Side-chain substitutions in a minibinder against an HNH nuclease domain protein

The target is a bacterial HNH nuclease domain-containing protein, possibly just one domain of it.

Target sequence: MSTTYIPTELRRRVRERAGNCCEYCKIREITTLLGCEVDHIISEKHGGLTIESNLALACFECNRAKGSDLGSYLTAEATQLTRFFHPRWDDWTVHFLYQPTGELVGLTPEGIVTARLFDFNRSIRVAERVALNLRGLYP

Starting binder, 65 residues: SPLRFFRGFSEEEARQIFEPMRTLLRKFRSRGGSSPEEFARFVRYLAVLFGLSEEEVREFIRENA

The two are predicted to dock like this:
């Protein structure tokens, strides 16, 4: 959670750019229980600046799961850290695939660690996406 | 029967909707008692999520208590 004030105009631009969807899991804010917030992609703890290129709209679930983290190891045997998907630079469709089961599958190392650490596939989140998909509202 | 709430869907589609709704309801209930405001927000959320009226959501909740 950010401790630096994010100016109203900056928040507005980020929300508009995001189309009021979570920029990590792509769920529409209006279909969530707890909404979305603008927050840092690279957390302030790790030196991230409060500028448009380092901000993203994230749903409560993604924001909470991400915390101040920047990445994880792909496997227990990995020797290099794998960064999270980055909403400003990465193409979402390169990194993730929506499955008929409601799951979001990581297609790259970055997608895999992001889906895992952001808890994309907790049962409640999968259930939400299934319900929305059956109505043509997700993805 | 879940088909009561999901008219216009096949039996398989209704089952796919019903299980997620039951999961959400179980999660909401595991929090213990909720305020009237929290309950109202949850009803609106399910209504938006599943394309039901709030009255239909309340009926669903009552039948799956």
């Amino acid at each position: 959670m950010s401790t630096t004030y994010i100016p109203t105009e900056l928040r507005r631009r980020v929300r508009e750019r995001a189309g009021n969807c979570c920029e990590y899991c792509k769920i529409r804010e209006i279909t969530t229980l707890l909404g979305c917030e603008v927050d840092h992609i690279i957390s302030e703890k790790h030196g991230g600046l409060t500028i448009e290129s380092n901000l993203a709209l994230a749903c409560f679930e993604c924001n909470r799961a991400k915390g101040s983290d920047l990445g994880s190891y792909l496997t227990a045997e990995a020797t290099q850290l794998t960064r999270f998907f980055h909403p400003r630079w990465d193409d979402w469709t390169v990194h993730f695939l929506y499955q008929p089961t409601g799951e979001l599958v990581g297609l790259t190392p970055e997608g895999i660690v992001t889906a895992r650490l952001f808890d994309f596939n907790r049962s409640i989140r999968v259930a939400e996406r299934v319900a929305l998909n059956l109505r043509g509202l997700y993805p | 029967s879940p088909l009561r709430f999901f008219r216009g869907f096949s039996e398989e589609e209704a089952r796919q909707i019903f299980e997620p709704m039951r999961t959400l309801l179980r999660k909401f209930r595991s929090r213990g008692g909720s305020s009237p405001e929290e309950f109202a927000r949850f009803v609106r959320y399910l209504a938006v999520l599943f394309g039901l009226s709030e009255e239909e959501v309340r009926e669903f909740i009552r039948e799956n208590a």

The site joins two target segments: I30 to L34, running from helix into loop, and the mostly helical R122 to R135. The binder faces them with helices 1 and 2.

All structures and binding outcomes here are computational predictions, and none comes from an assay. Each round alters the parent sequence, meaning the best design so far, and is compared with it.

1. Problem: True or false: with Q16M in helix 1, the binder is predicted to bind less well than the parent sequence. Solution: False; predicted binding is about the same. Q16 only grazes target V130 and L134, whereas the more hydrophobic methionine rests against V130, and binder I17 gains target A131. These contacts bring no clear benefit, so Q16 stays.

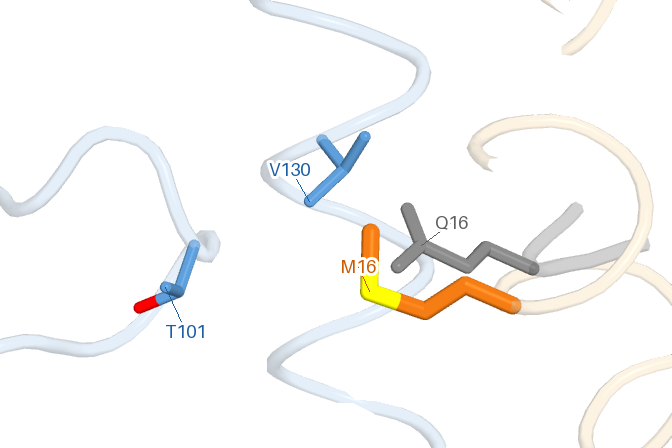
Q16M near target T101 and V130, with the old binder laid onto the new pose: old side chain gray, new one orange, target residues blue. Dashes in these pictures mark polar contacts in a single prediction; some don't hold up in repeat predictions, and the text doesn't count them.

2. Problem: Does M21L+T23I, in helix 1, make the modelled association less stable? Solution: No, predicted stability is about the same. Unlike M21, leucine reaches target I124, while position 23 makes no lasting contact either way. Binder I17 gains target A131, and binder P20 gains target S123. Added contact again gives no advantage, and neither substitution is kept.

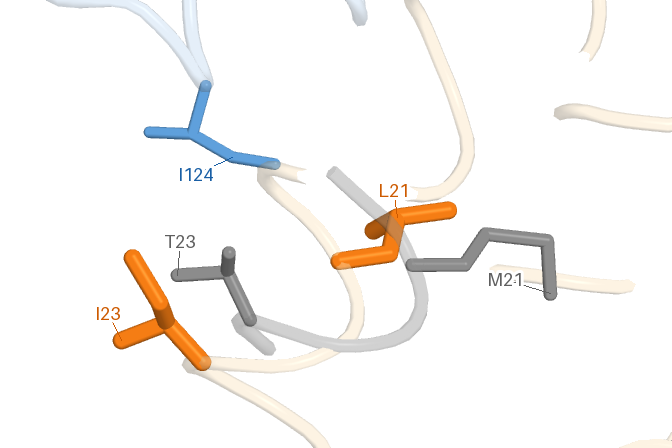
M21L+T23I with target I124, the old binder laid onto the new pose.

3. Problem: Would the F18A+V48P variant be expected to bind better or worse than the parent sequence? Solution: Worse, by prediction. Position 18 in helix 1 stays off the interface. In helix 2, P48 keeps valine's backbone hydrogen bond to target R135 but loses its packing against target T31. Proline may distort the helix, though it is not tested alone. Binder P20 and L24 gain target A131 and A127 respectively, but the pair is dropped.

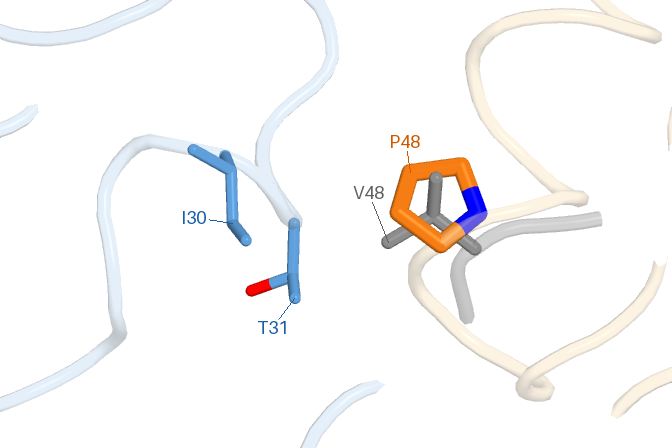
V48P beside target I30 and T31.

4. Problem: True or false: Y45N+L49Q, in helix 2, weakens predicted binding. Solution: True, by a wide margin. Y45 lies against target T31, T32, L33 and E128, hydrogen bonding to E128, while L49 meets target E128, A131 and L132. The variant cannot be placed reliably and is discarded. Polar amides probably cannot replace so much aromatic and aliphatic surface.

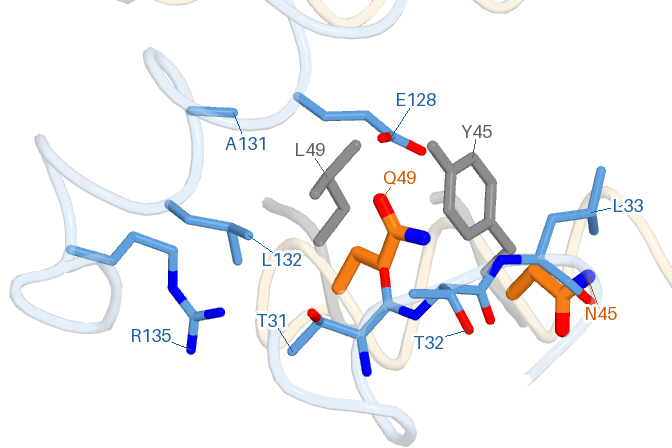
Y45N+L49Q laid onto the earlier pose, with target T31 to L33, E128, A131, L132 and R135.

5. Problem: Does T23V+V48P make the computed association less stable? Solution: Yes, far less stable. T23 has no regular target contact to lose, whereas V48 touches target T31 and bonds through its backbone to target R135. No dependable pose emerges. Proline, lacking the amide hydrogen that helices use, is the likelier culprit. The parent sequence stands.

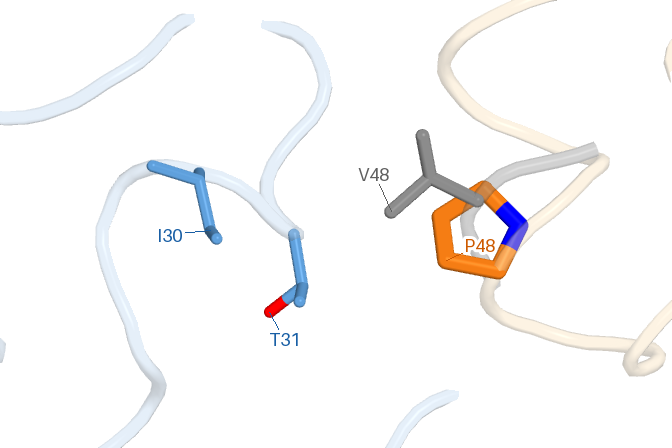
V48P with target I30 and T31.

6. Problem: Would I17N+Y45F be predicted to bind better or worse? Solution: Far worse, with no trustworthy pose. Asparagine puts a polar group where I17 meets target L134. Phenylalanine keeps the ring of Y45 but lacks the hydroxyl for bonding to target E128. Either loss could matter, and neither substitution goes forward.

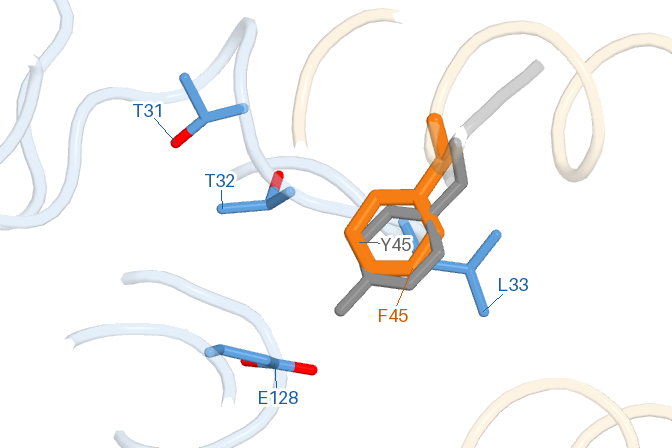
Y45F among target T31, T32, L33 and E128.

7. Problem: True or false: with I17L in helix 1, modelled binding falls below that of the parent sequence. Solution: False; predicted binding is far better. Isoleucine contacts target L134, while leucine reaches both L134 and A131. Binder Q16 also settles against L134, and binder T23 and L24 against target A127. Leucine branches farther from the backbone and suits helices better, which may let helix 1 seat more closely. This variant becomes the parent sequence.

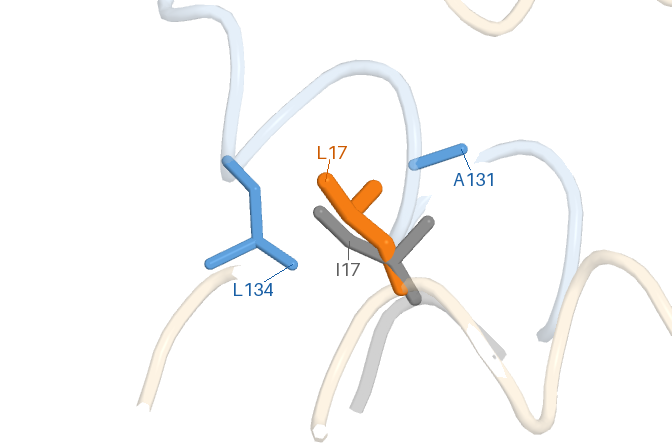
I17L beside target A131 and L134.

8. Problem: Does L17P+F50I destabilize the predicted association? Solution: Yes, greatly. L17 covers target A131 and L134, and F50 in helix 2 also meets A131. The variant's placement is uncertain. Proline may disrupt helix 1, and isoleucine may fall short of a surface that the ring reaches. Both are rejected.

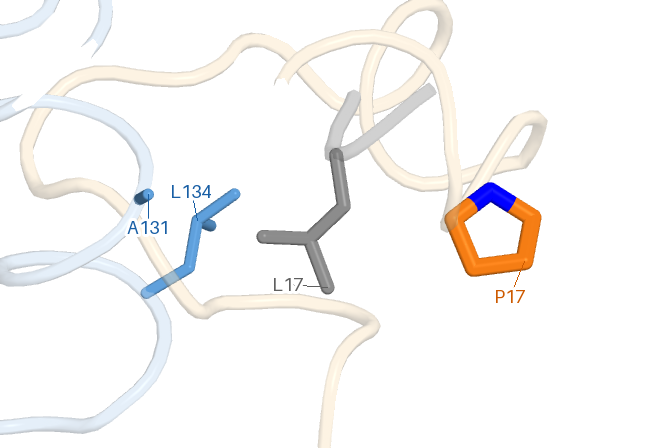
L17P laid onto the earlier pose, with target A131 and L134.

9. Problem: Would Y45S+F50I be expected to bind better or worse than the parent sequence? Solution: Far worse in the prediction, which finds no convincing pose. Two rings disappear: Y45, which spans target T31 to L33 and E128, and F50, which covers target A131. Smaller side chains plausibly leave gaps, so the parent sequence is retained.

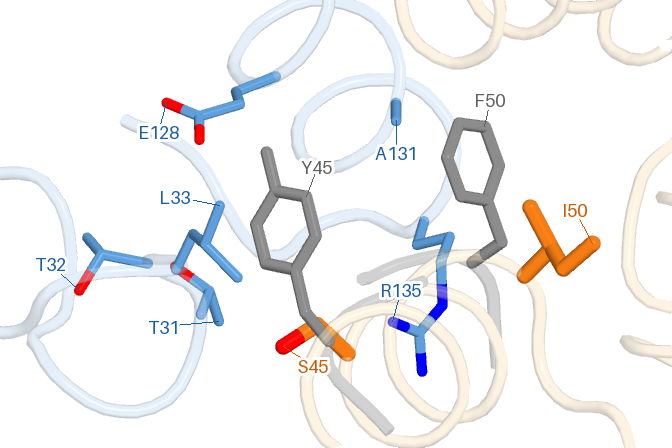
Y45S+F50I laid onto the earlier pose, with target T31 to L33, E128, A131 and R135.

10. Problem: True or false: E13V+Y45T lowers predicted affinity. Solution: True, sharply, and no reliable pose remains. E13 in helix 1 only brushes target L134, so suspicion falls mainly on position 45. Threonine has a hydroxyl, but is probably too short to bridge target L33 and E128 as tyrosine does. The pair is dropped.

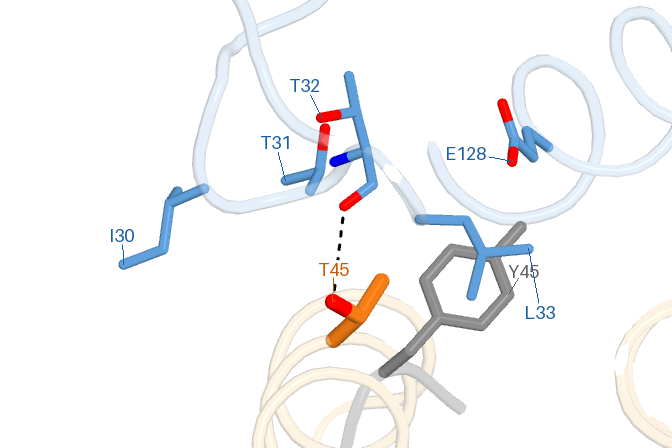
Y45T with target I30 to L33 and E128.

11. Problem: Does L24W+F50R make the modelled complex less stable? Solution: Yes, much less stable, with its arrangement unresolved. L24 in helix 1 fits against target I124 and A127, where tryptophan may be too bulky. Arginine brings a charge to where F50 meets the methyl group of target A131. The effects cannot be separated, and neither substitution is kept.

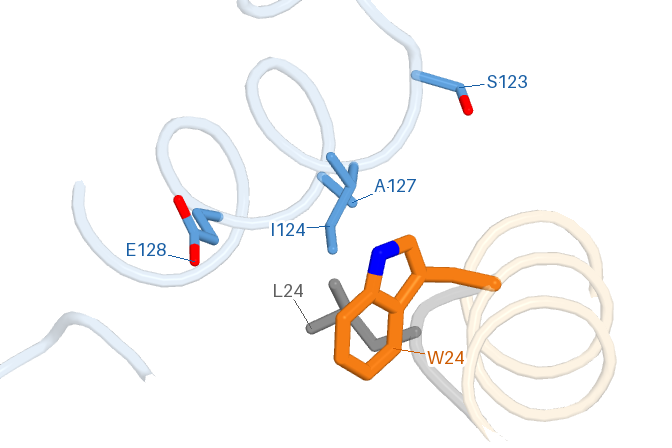
L24W laid onto the earlier pose, with target S123, I124, A127 and E128.

12. Problem: Would Q16E+V48P be predicted to bind better or worse? Solution: Far worse. Glutamate preserves glutamine's contact with target L134. P48 retains the backbone hydrogen bond to target R135 but loses target I30 and T31, and binder R41 comes away from target L33. This suggests a disturbed helix 2, although the new charge may contribute. The parent sequence is unchanged.

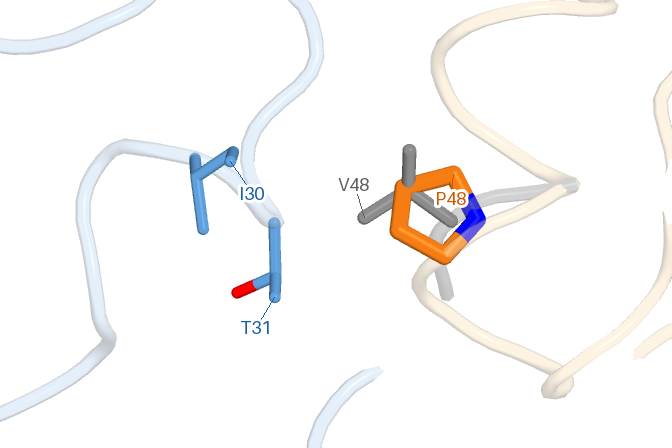
V48P near target I30 and T31.

13. Problem: True or false: with F18A+K27D in helix 1, the binder is expected to bind less well. Solution: False; predicted binding improves. Position 18 remains off the interface. K27 only skims target S123, whereas D27 rests on target I124, though binder P20 loses target V130. The shorter, acidic side chain may suit the start of the target helix, but neither substitution is tested alone. Both enter the parent sequence.

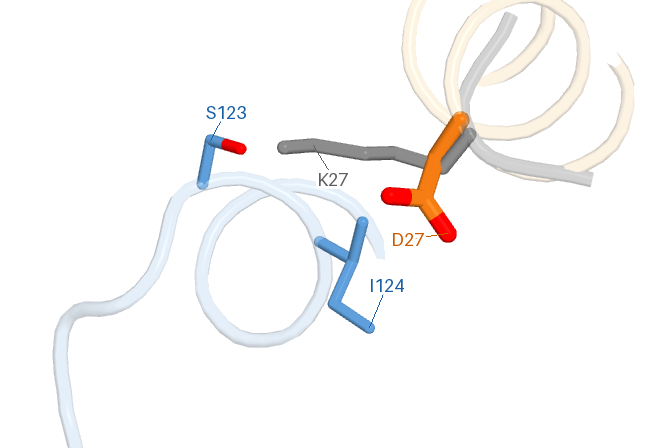
K27D beside target S123 and I124.

14. Problem: Does G51Y, in the loop after helix 2, make the computed association less stable? Solution: Yes, predicted stability falls. Glycine hardly reaches target R135, while tyrosine lies against it, so the contacts do not explain the decline. The loop may need a backbone shape that glycine adopts more easily. G51 stays.

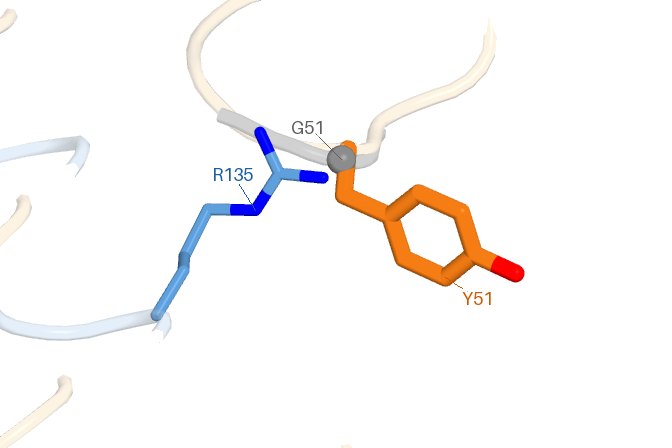
G51Y beside target R135.

15. Problem: Would P20A+R58A be expected to bind better or worse than the parent sequence? Solution: Better, by prediction. Position 20 touches target A127 before and after, and position 58 in helix 3 has no persistent target contact in either form. Binder loop residue F9 gains target L134. Replacing proline may regularize helix 1 while keeping the side chain small, though R58A could contribute. Both are carried forward.

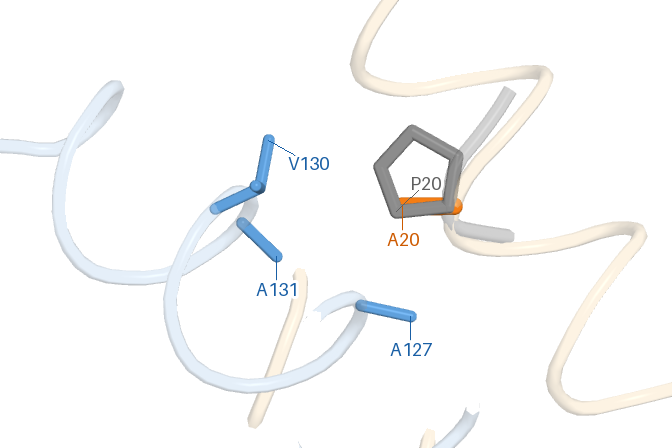
P20A with target A127, V130 and A131.

16. Problem: True or false: L24F+D27V weakens modelled binding. Solution: True; the variant is predicted to bind less well. F24 keeps target I124 and A127 and adds E128, while position 27 stays on I124. However, binder Y45 loses its packing against target T31 and E128, and binder V48 loses T31. The larger ring may displace helix 2. Neither substitution is kept.

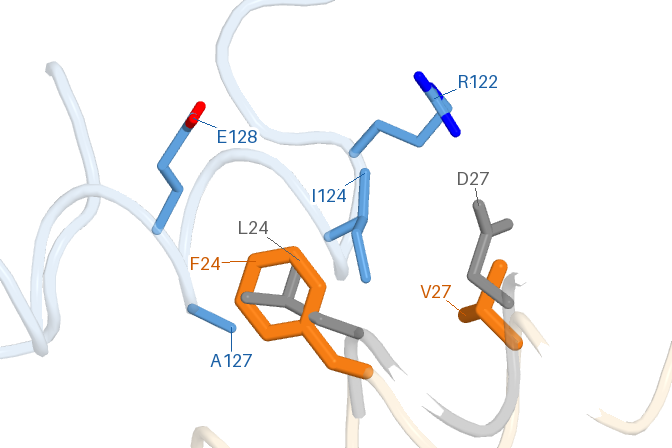
L24F+D27V with target R122, I124, A127 and E128.

The best design overall comes from round 15. It carries I17L+F18A+P20A+K27D+R58A, has a confidently modelled interface, and is predicted to bind far better than the starting binder.

Final sequence: SPLRFFRGFSEEEARQLAEAMRTLLRDFRSRGGSSPEEFARFVRYLAVLFGLSEEEVAEFIRENA

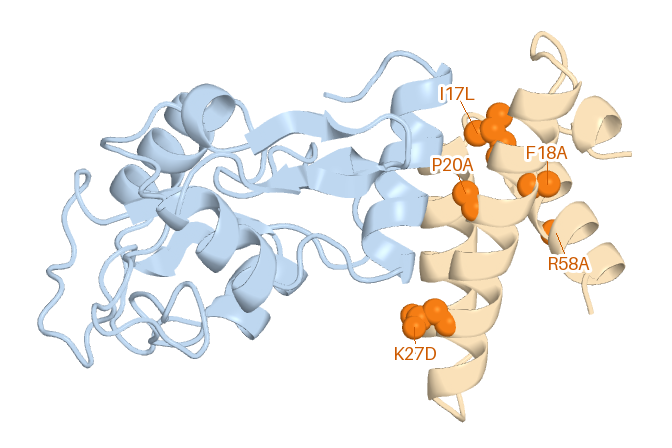
The final complex, target pale blue and binder pale orange, with side chains that differ from the start as orange spheres.

The predictions favor two intact binder helices presenting a largely hydrophobic face. On helix 1, the clearest preference is leucine over isoleucine at 17, against target A131 and L134. Paired substitutions support a small alanine at 20 over target A127, leucine at 24 against target I124 and A127, and aspartate at 27 beside I124.

On helix 2, the favored design uses Y45 to bridge both target segments and hydrogen bond to target E128. Binder V48 covers target I30 and T31, binder L49 and F50 meet target A131, and the backbones of 48 and 49 bond to target R135. These positions change only in paired substitutions, so their individual importance is inferred.

The predictions argue against proline at 17 or 48, small polar replacements for Y45, polar or charged groups at 17, 49 and 50, large rings at 24, and tyrosine in place of G51. Extra contact alone is not enough to improve predicted binding.